Fitting a nanobody to a winged helix-turn-helix domain

How can a binder grip a surface where opposite charges lie among hydrocarbon side chains? Burying a charge costs it its water, so each needs a partner or a way out to solvent. That is the problem posed by the helices and loops of this site, on a winged helix-turn-helix domain-containing protein from Pasteurellaceae.

Target: MNTIKDTSTATQRQEIIKALRLGSKSTIQFREEMGICSPAPRVKELRERGFDISTSYRQETDTAGVKHRIGVYTLIAEPETKGIGGK

Starting nanobody: QVQLQESGGGLVQAGGSLRLSCAASGSGFSDYTMDWDRQAPGKQRELVATISTNGRTKYADSVKGRFTISRDNAKNTVYLQMNSLKPEDTAVYYCNAMLIDDSGDLYDYWGQGTQVTVSS

Predicted complex (target, then binder):
């Protein structure tokens, strides 16, 4: 049984924006700190909704000496809020 | 449309405890992600704790193990239990409610804040 009303994805979009308001987050941080294993689809959805999110990369070396390119997300701008606290 | 009112702040000695409450008016409380943020004088506002619509919580490292966020959707209230308070916890604490709906509209509401002062 599957549903197109996936409330867990709506929650993840909100969690991602809350996290990015506080600073850039890597894909590893989303997985390990927030339990969001695949942030990229959620970020794509947020971009479609008017959030300006950039992706940059940094290199990290694991304990075996292997280098990895790690995606880092940064929130640049948000759409106008519909609430009283908006523009 | 949501309005938020924090309460429960005050002066407490180091090592003490406080419980903050944030009462929400309006509809749809259970769909909002709720946060407690804080801002000390001359410092940037920082996230303290967040609780998702499904009850999942996250904490700033500086408060992990000492603070607990919870929500009661029947009472439209979010709480912050603050134990083992330190002078560094002195700040104005703000409640925040945020929703991104299926149409992509952003709703983002803040309370007026409540002062917490921890004396050494």
């Amino acid at each position: 049984m599957n549903t197109i009303k996936d409330t867990s994805t709506a929650t993840q979009r909100q969690e991602i924006i809350k996290a990015l308001r506080l600073g850039s987050k890597s894909t590893i941080q989303f997985r390990e700190e927030m339990g969001i294993c695949s942030p990229a689809p959620r970020v794509k959805e947020l971009r479609e909704r008017g959030f300006d999110i950039s992706t940059s990369y940094r290199q990290e070396t694991d304990t075996a000496g292997v280098k990895h390119r790690i995606g880092v997300y940064t929130l640049i701008a948000e759409p106008e809020t519909k609430g009283i606290g908006g523009k | 449309q949501v309005q938020l009112q924090e309460s429960g702040g005050g002066l407490v000695q180091a090592g003490g405890s406080l419980r903050l409450s944030c009462a929400a008016s309006g509809s749809g409380f259970s769909d909002y992600t709720m946060d407690w943020d804080r801002q000390a004088p001359g410092k940037q506002r920082e996230l303290v704790a967040t609780i998702s619509t499904n009850g999942r919580t996250k904490y700033a490292d500086s408060v992990k193990g000492r603070f607990t966020i919870s929500r009661d959707n029947a009472k439209n209230t979010v709480y912050l239990q603050m134990n083992s308070l330190k002078p560094e916890d002195t700040a104005v604490y703000y409640c925040n409610a945020m929703l991104i709906d299926d149409s992509g509209d952003l709703y983002d509401y803040w309370g007026q804040g409540t002062q917490v002062t921890v004396s050494s």

All structures and outcomes here are model predictions; none comes from an experiment. Numbering is sequential along each chain, rather than by an antibody scheme. Each step changes the nanobody and is compared with the working design, the best so far.

Problem 1. In the binder's CDR3, Tyr107 rests against target Lys82 and Tyr109 against target Gly83. Are Y107L and Y109W expected to increase affinity?

Solution. No; a decrease is expected, and both are dropped. The model cannot place this variant reliably, so contacts offer no explanation.

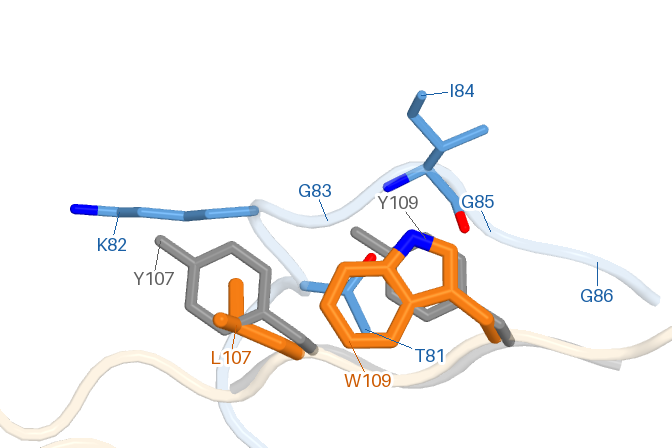
Y107L and Y109W near target Lys82 and Gly83, with old side chains gray, new ones orange and target residues blue. Dashes in these pictures mark polar contacts in a single prediction; the description keeps to bonds found in a majority of the models.

Problem 2. CDR2's Ser52 hydrogen-bonds to target Glu15, while Tyr109 meets target Gly83. What's the likely effect of S52A and Y109A?

Solution. Likely no real change, so the working design stays. Ala52 touches Glu15 without the hydrogen bond, and Ala109 only grazes target Ile84. Neither the hydroxyl nor the ring seems essential.

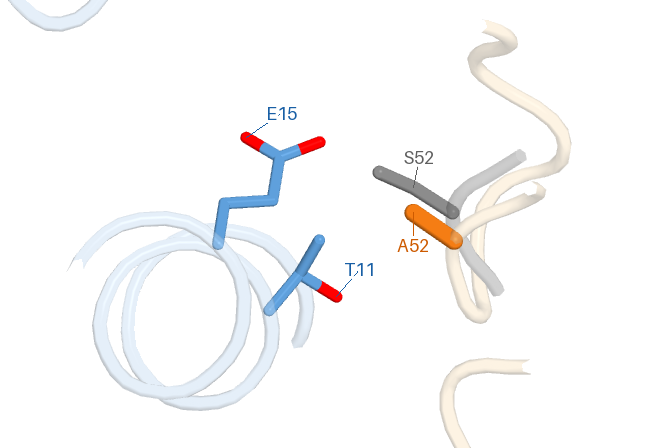
S52A beside target Thr11 and Glu15.

Problem 3. CDR1's Thr33 hydrogen-bonds to target Gln14 and touches Lys18; CDR3's Asp101 grazes target Arg49. Is binding preserved, improved or reduced following T33N and D101E?

Solution. Preserved, by prediction; neither is adopted. Asn33 keeps only the Lys18 contact, and Glu101 stays peripheral. A new salt bridge from binder Asp102 to target Arg13 may offset the lost hydrogen bonding.

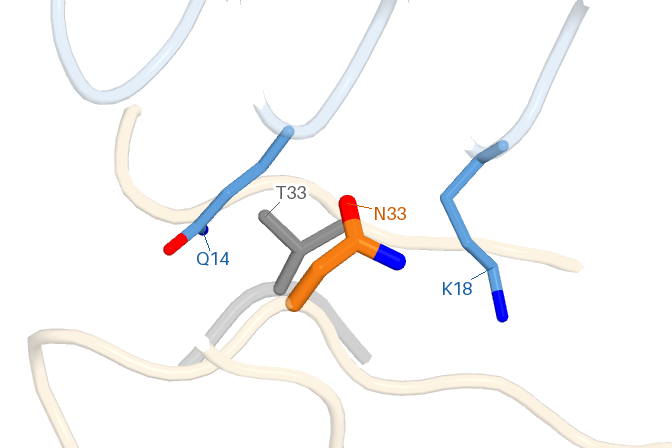
T33N beside target Gln14 and Lys18.

Problem 4. In CDR3, Gly104 skims target Arg49, and Asp108 forms a salt bridge with target Arg21 near the like-charged Glu78. Identify the impact of G104E and D108Y on binding strength.

Solution. Predicted strength decreases sharply, and both are rejected. No dependable pose emerges. Removing Arg21's partner is a plausible cause, though losing glycine's flexibility could also matter.

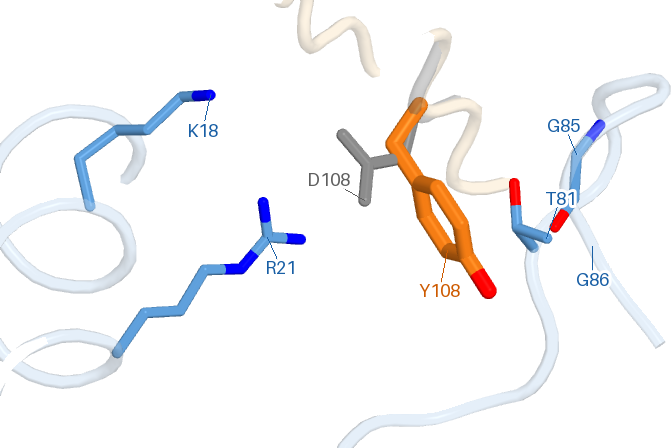
D108Y, overlaid on the earlier design's pose, near target Lys18 and Arg21.

Problem 5. CDR2's Thr50 has no steady target contact, and Asp108 pairs with target Arg21. Are T50V and D108E expected to increase affinity?

Solution. Yes, an increase is expected, and both enter the working design. Val50 meets target Lys18, while Glu108 bridges both Lys18 and Arg21 and touches Thr81. The acid's longer reach and valine's nonpolar contact may each contribute.

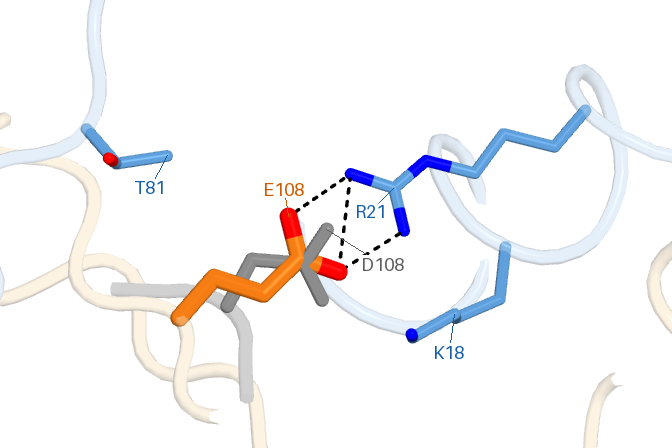
D108E with target Lys18, Arg21 and Thr81.

Problem 6. In CDR3, Asn96 hydrogen-bonds to target Lys18, and Leu99 brushes target Gln14. What's the likely effect of N96L and L99Y?

Solution. Likely a large loss in binding; both are discarded. The pose is too uncertain to read. Leucine cannot accept lysine's hydrogen bond, but the bulkier Tyr99 may share the blame.

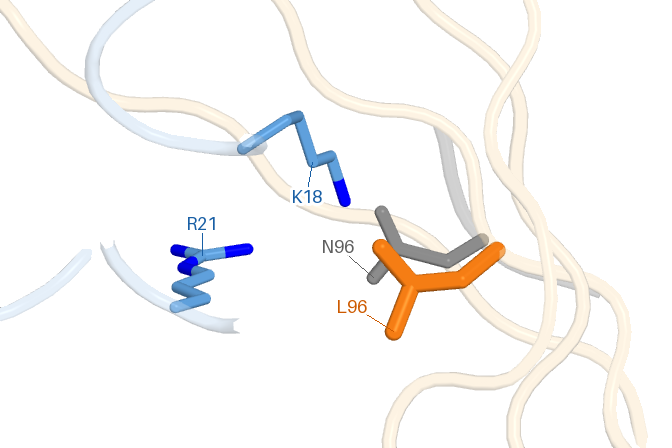
N96L near target Lys18 and Arg21.

Problem 7. CDR2's Asn54 skims target Thr11 and Glu15. CDR3's Ile100 touches target Gln14 and Phe51, its backbone hydrogen-bonding to Gln14. Is binding preserved, improved or reduced following N54V and I100V?

Solution. Reduced, the model predicts, so neither stays. Val54 makes only glancing contacts. Val100 retains Gln14 but loses Phe51, suggesting that isoleucine's extra carbon helps it reach the ring.

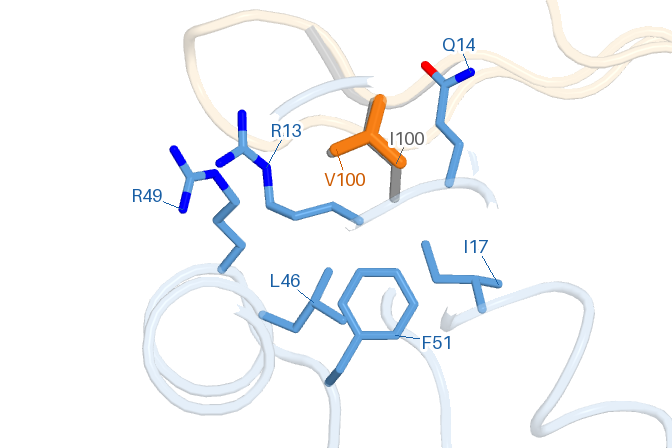
I100V near target Gln14, Ile17 and Phe51.

Problem 8. CDR3's Met98 lies against target Gln14 and Lys18, while Asp101 grazes target Arg49. Identify the impact of M98F and D101S on binding strength.

Solution. Computed strength increases, and both are kept. Phe98 spans target Gln14, Ile17, Lys18 and Arg21, with a backbone hydrogen bond to Gln14; Ser101 stays peripheral. The ring probably suits the hydrocarbon stems of these side chains, though its effect is not isolated.

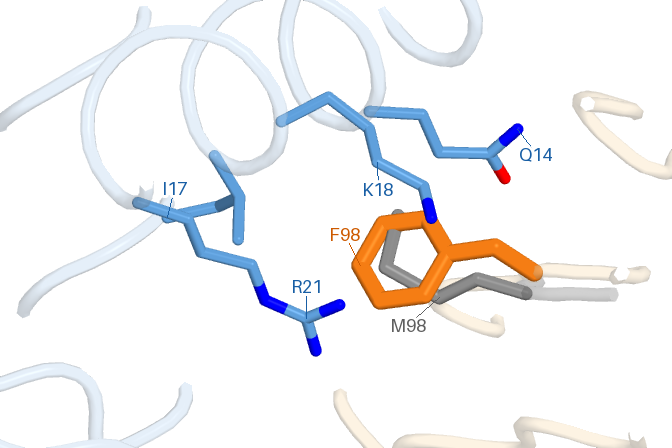
M98F against target Gln14, Ile17, Lys18 and Arg21.

Problem 9. CDR2's Lys58 touches target Met34, and Phe98 covers the helix from target Gln14 to Arg21. Are K58L and F98L expected to increase affinity?

Solution. No; no change is expected, and the working design stands. Leu58 adds target Ala19, while Leu98 retains only Lys18, which binder Thr33, Asp35 and Val50 now also touch. Gains and losses may cancel.

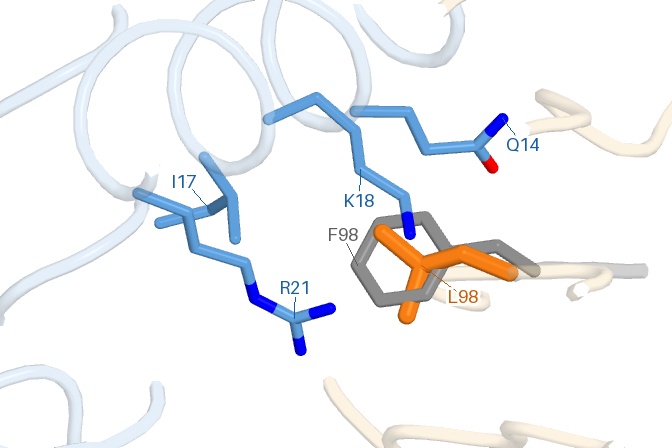
F98L against target Gln14, Ile17, Lys18 and Arg21.

Problem 10. Lys58 touches target Met34. CDR3's Leu106 contacts target Phe51, Glu78 and Thr81, and pairs backbones with Lys82. What's the likely effect of K58L and L106F?

Solution. Likely a gain in binding, and both are carried forward. Leu58 again meets target Ala19 and Met34, a nonpolar patch that should suit it. Phe106 trades Glu78 for Pro79 and adds a backbone hydrogen bond to Thr81. Either change could be responsible.

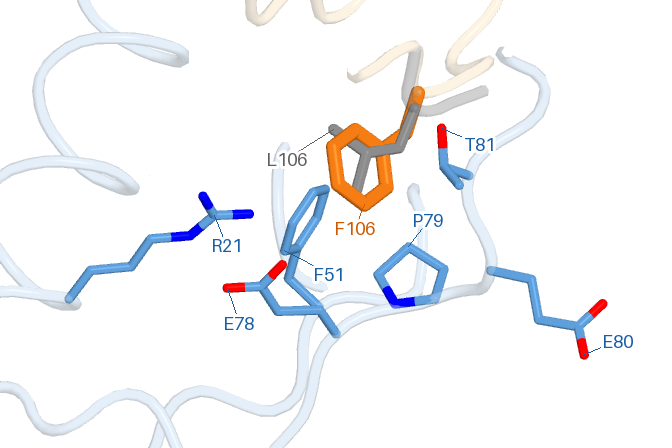
L106F near target Phe51, Pro79 and Thr81.

Problem 11. CDR2's Arg56 forms a salt bridge with target Glu15, touches Met34 and hydrogen-bonds to its backbone. Phe106 contacts target Phe51, Pro79, Thr81 and Lys82. Is binding preserved, improved or reduced following R56L and F106L?

Solution. Improved, in the model; both join the working design. Leu56 lies against Glu15 and Met34, while Leu106 keeps Phe51, Thr81 and the Lys82 backbone pairing. Neither the salt bridge nor the ring is required, perhaps because Leu56 and Leu58 together cover Met34.

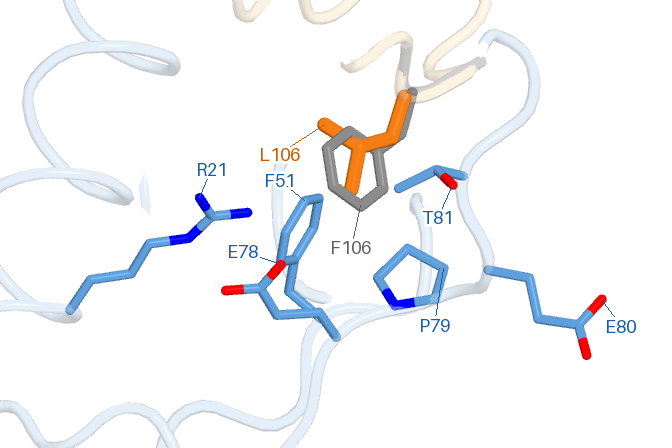
F106L near target Phe51, Pro79 and Thr81.

Problem 12. Ser52 hydrogen-bonds to target Glu15, and Gly104 skims target Arg49. Identify the impact of S52Q and G104S on binding strength.

Solution. Predicted strength decreases, so both are dropped. Gln52 bonds to Glu15's backbone and Ser104 to Arg49. However, binder Thr53 loses target Thr11, Leu56 loses Glu15, and Ile100 loses Phe51. The larger side chains may displace their neighbours.

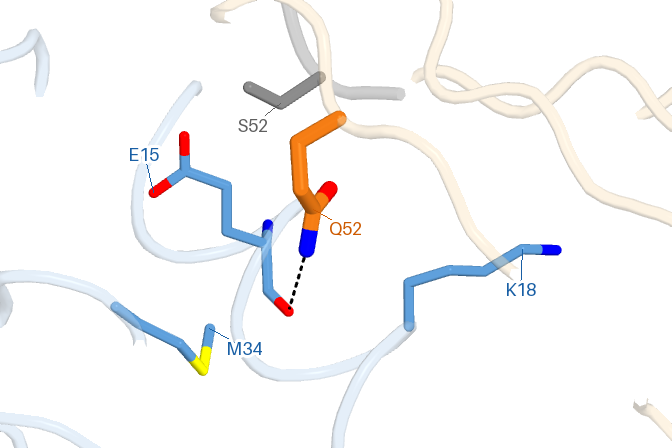
S52Q near target Glu15, Lys18 and Met34.

Problem 13. In CDR2, Leu56 touches target Glu15 and Met34, and Tyr59 brushes target Leu22. Are L56F and Y59H expected to increase affinity?

Solution. No; a decrease is expected, and neither is kept. His59 remains marginal, while Phe56 loses Met34 and merely grazes target Lys5 and Glu15. A rigid ring may fit poorly here.

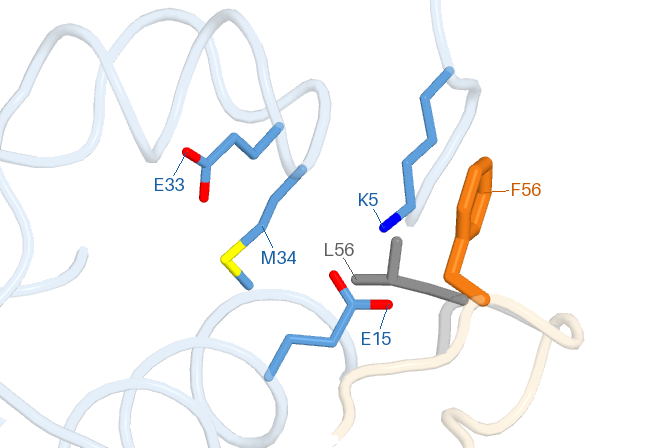
L56F near target Lys5, Glu15 and Met34.

Problem 14. CDR2's Thr53 hydrogen-bonds to target Thr11, and Tyr109 rests on target Gly83 and Gly85. What's the likely effect of T53S and Y109D?

Solution. Likely no real change; the working design stays. Ser53 preserves the hydrogen bond, and Asp109 has no steady contact. As in step 2, the tyrosine appears dispensable.

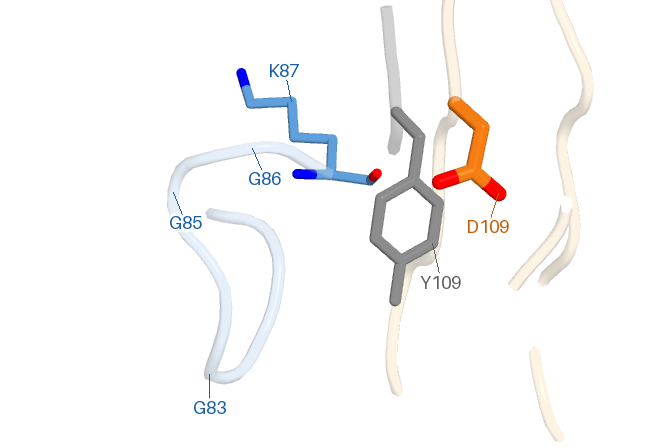
Y109D near target Gly83 and Gly85.

Problem 15. Phe98 covers target Gln14, Ile17, Lys18 and Arg21. Glu108 bridges the last two, touches Thr81 and pairs backbones with Ile84. Is binding preserved, improved or reduced following F98Y and E108W?

Solution. Reduced, by prediction; both are rejected. Tyr98 gains a hydrogen bond to target Glu78 but loses Gln14 and Arg21. Trp108 keeps only Thr81, and binder Asn96 releases Lys18. As in step 4, replacing the acid probably leaves positive charge poorly partnered.

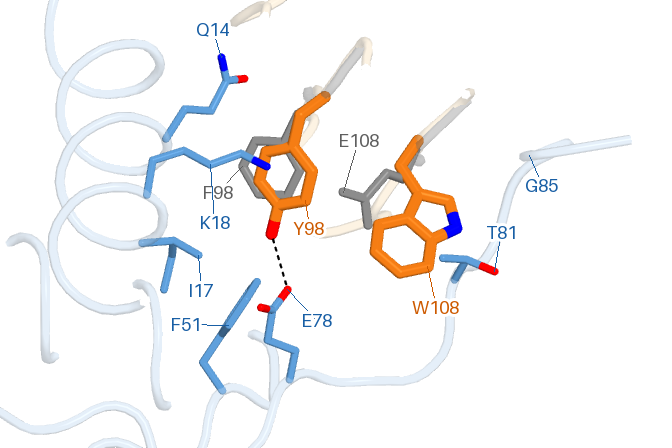
F98Y and E108W near target Ile17, Lys18, Glu78 and Thr81.

Problem 16. Leu58 contacts target Ala19 and Met34, and CDR3's Asp105 touches target Lys82. Identify the impact of L58K and D105R on binding strength.

Solution. Computed strength decreases sharply, and neither is adopted. Lys58 leaves the nonpolar patch and approaches target Lys25, while Arg105 lies against Lys82. Repulsion may contribute at either site, although earlier working designs tolerated Lys58.

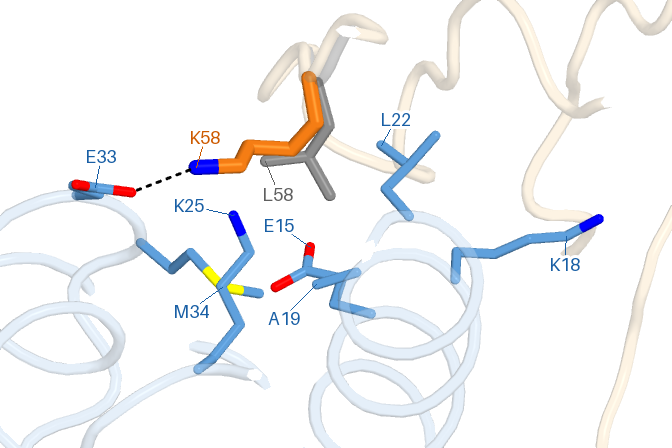
L58K near target Ala19, Lys25 and Met34.

The best design comes from step 11 and carries T50V, R56L, K58L, M98F, D101S and D108E. It is predicted to bind far better than the start, with a confidently modelled interface.

Final nanobody: QVQLQESGGGLVQAGGSLRLSCAASGSGFSDYTMDWDRQAPGKQRELVAVISTNGLTLYADSVKGRFTISRDNAKNTVYLQMNSLKPEDTAVYYCNAFLISDSGDLYEYWGQGTQVTVSS

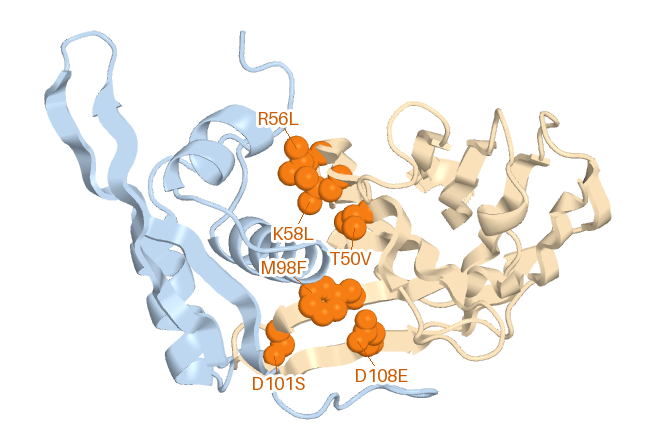
The final complex, with the target pale blue, the binder pale orange and side chains that differ from the start as orange spheres.

What does this target want? Since changes came in pairs, individual preferences remain inferences. The predictions favor polar partners for target Lys18 and Arg21: binder Glu108 reaches both, while Asp35 and Asn96 meet Lys18. They also favor nonpolar cover, with binder Val50 and Phe98 along that helix, Ile100 and Leu106 against target Phe51, and leucines at binder positions 56 and 58 over target Met34. Small residues suit binder position 52, either hydroxyl side chain tried serves at 53, and 101 and 109 appear tolerant.

The predictions argue against aromatics at binder positions 56 and 108, removing the amide at 96, shortening 100, enlarging 52 or 104, and placing positive charges near target Lys25 and Lys82.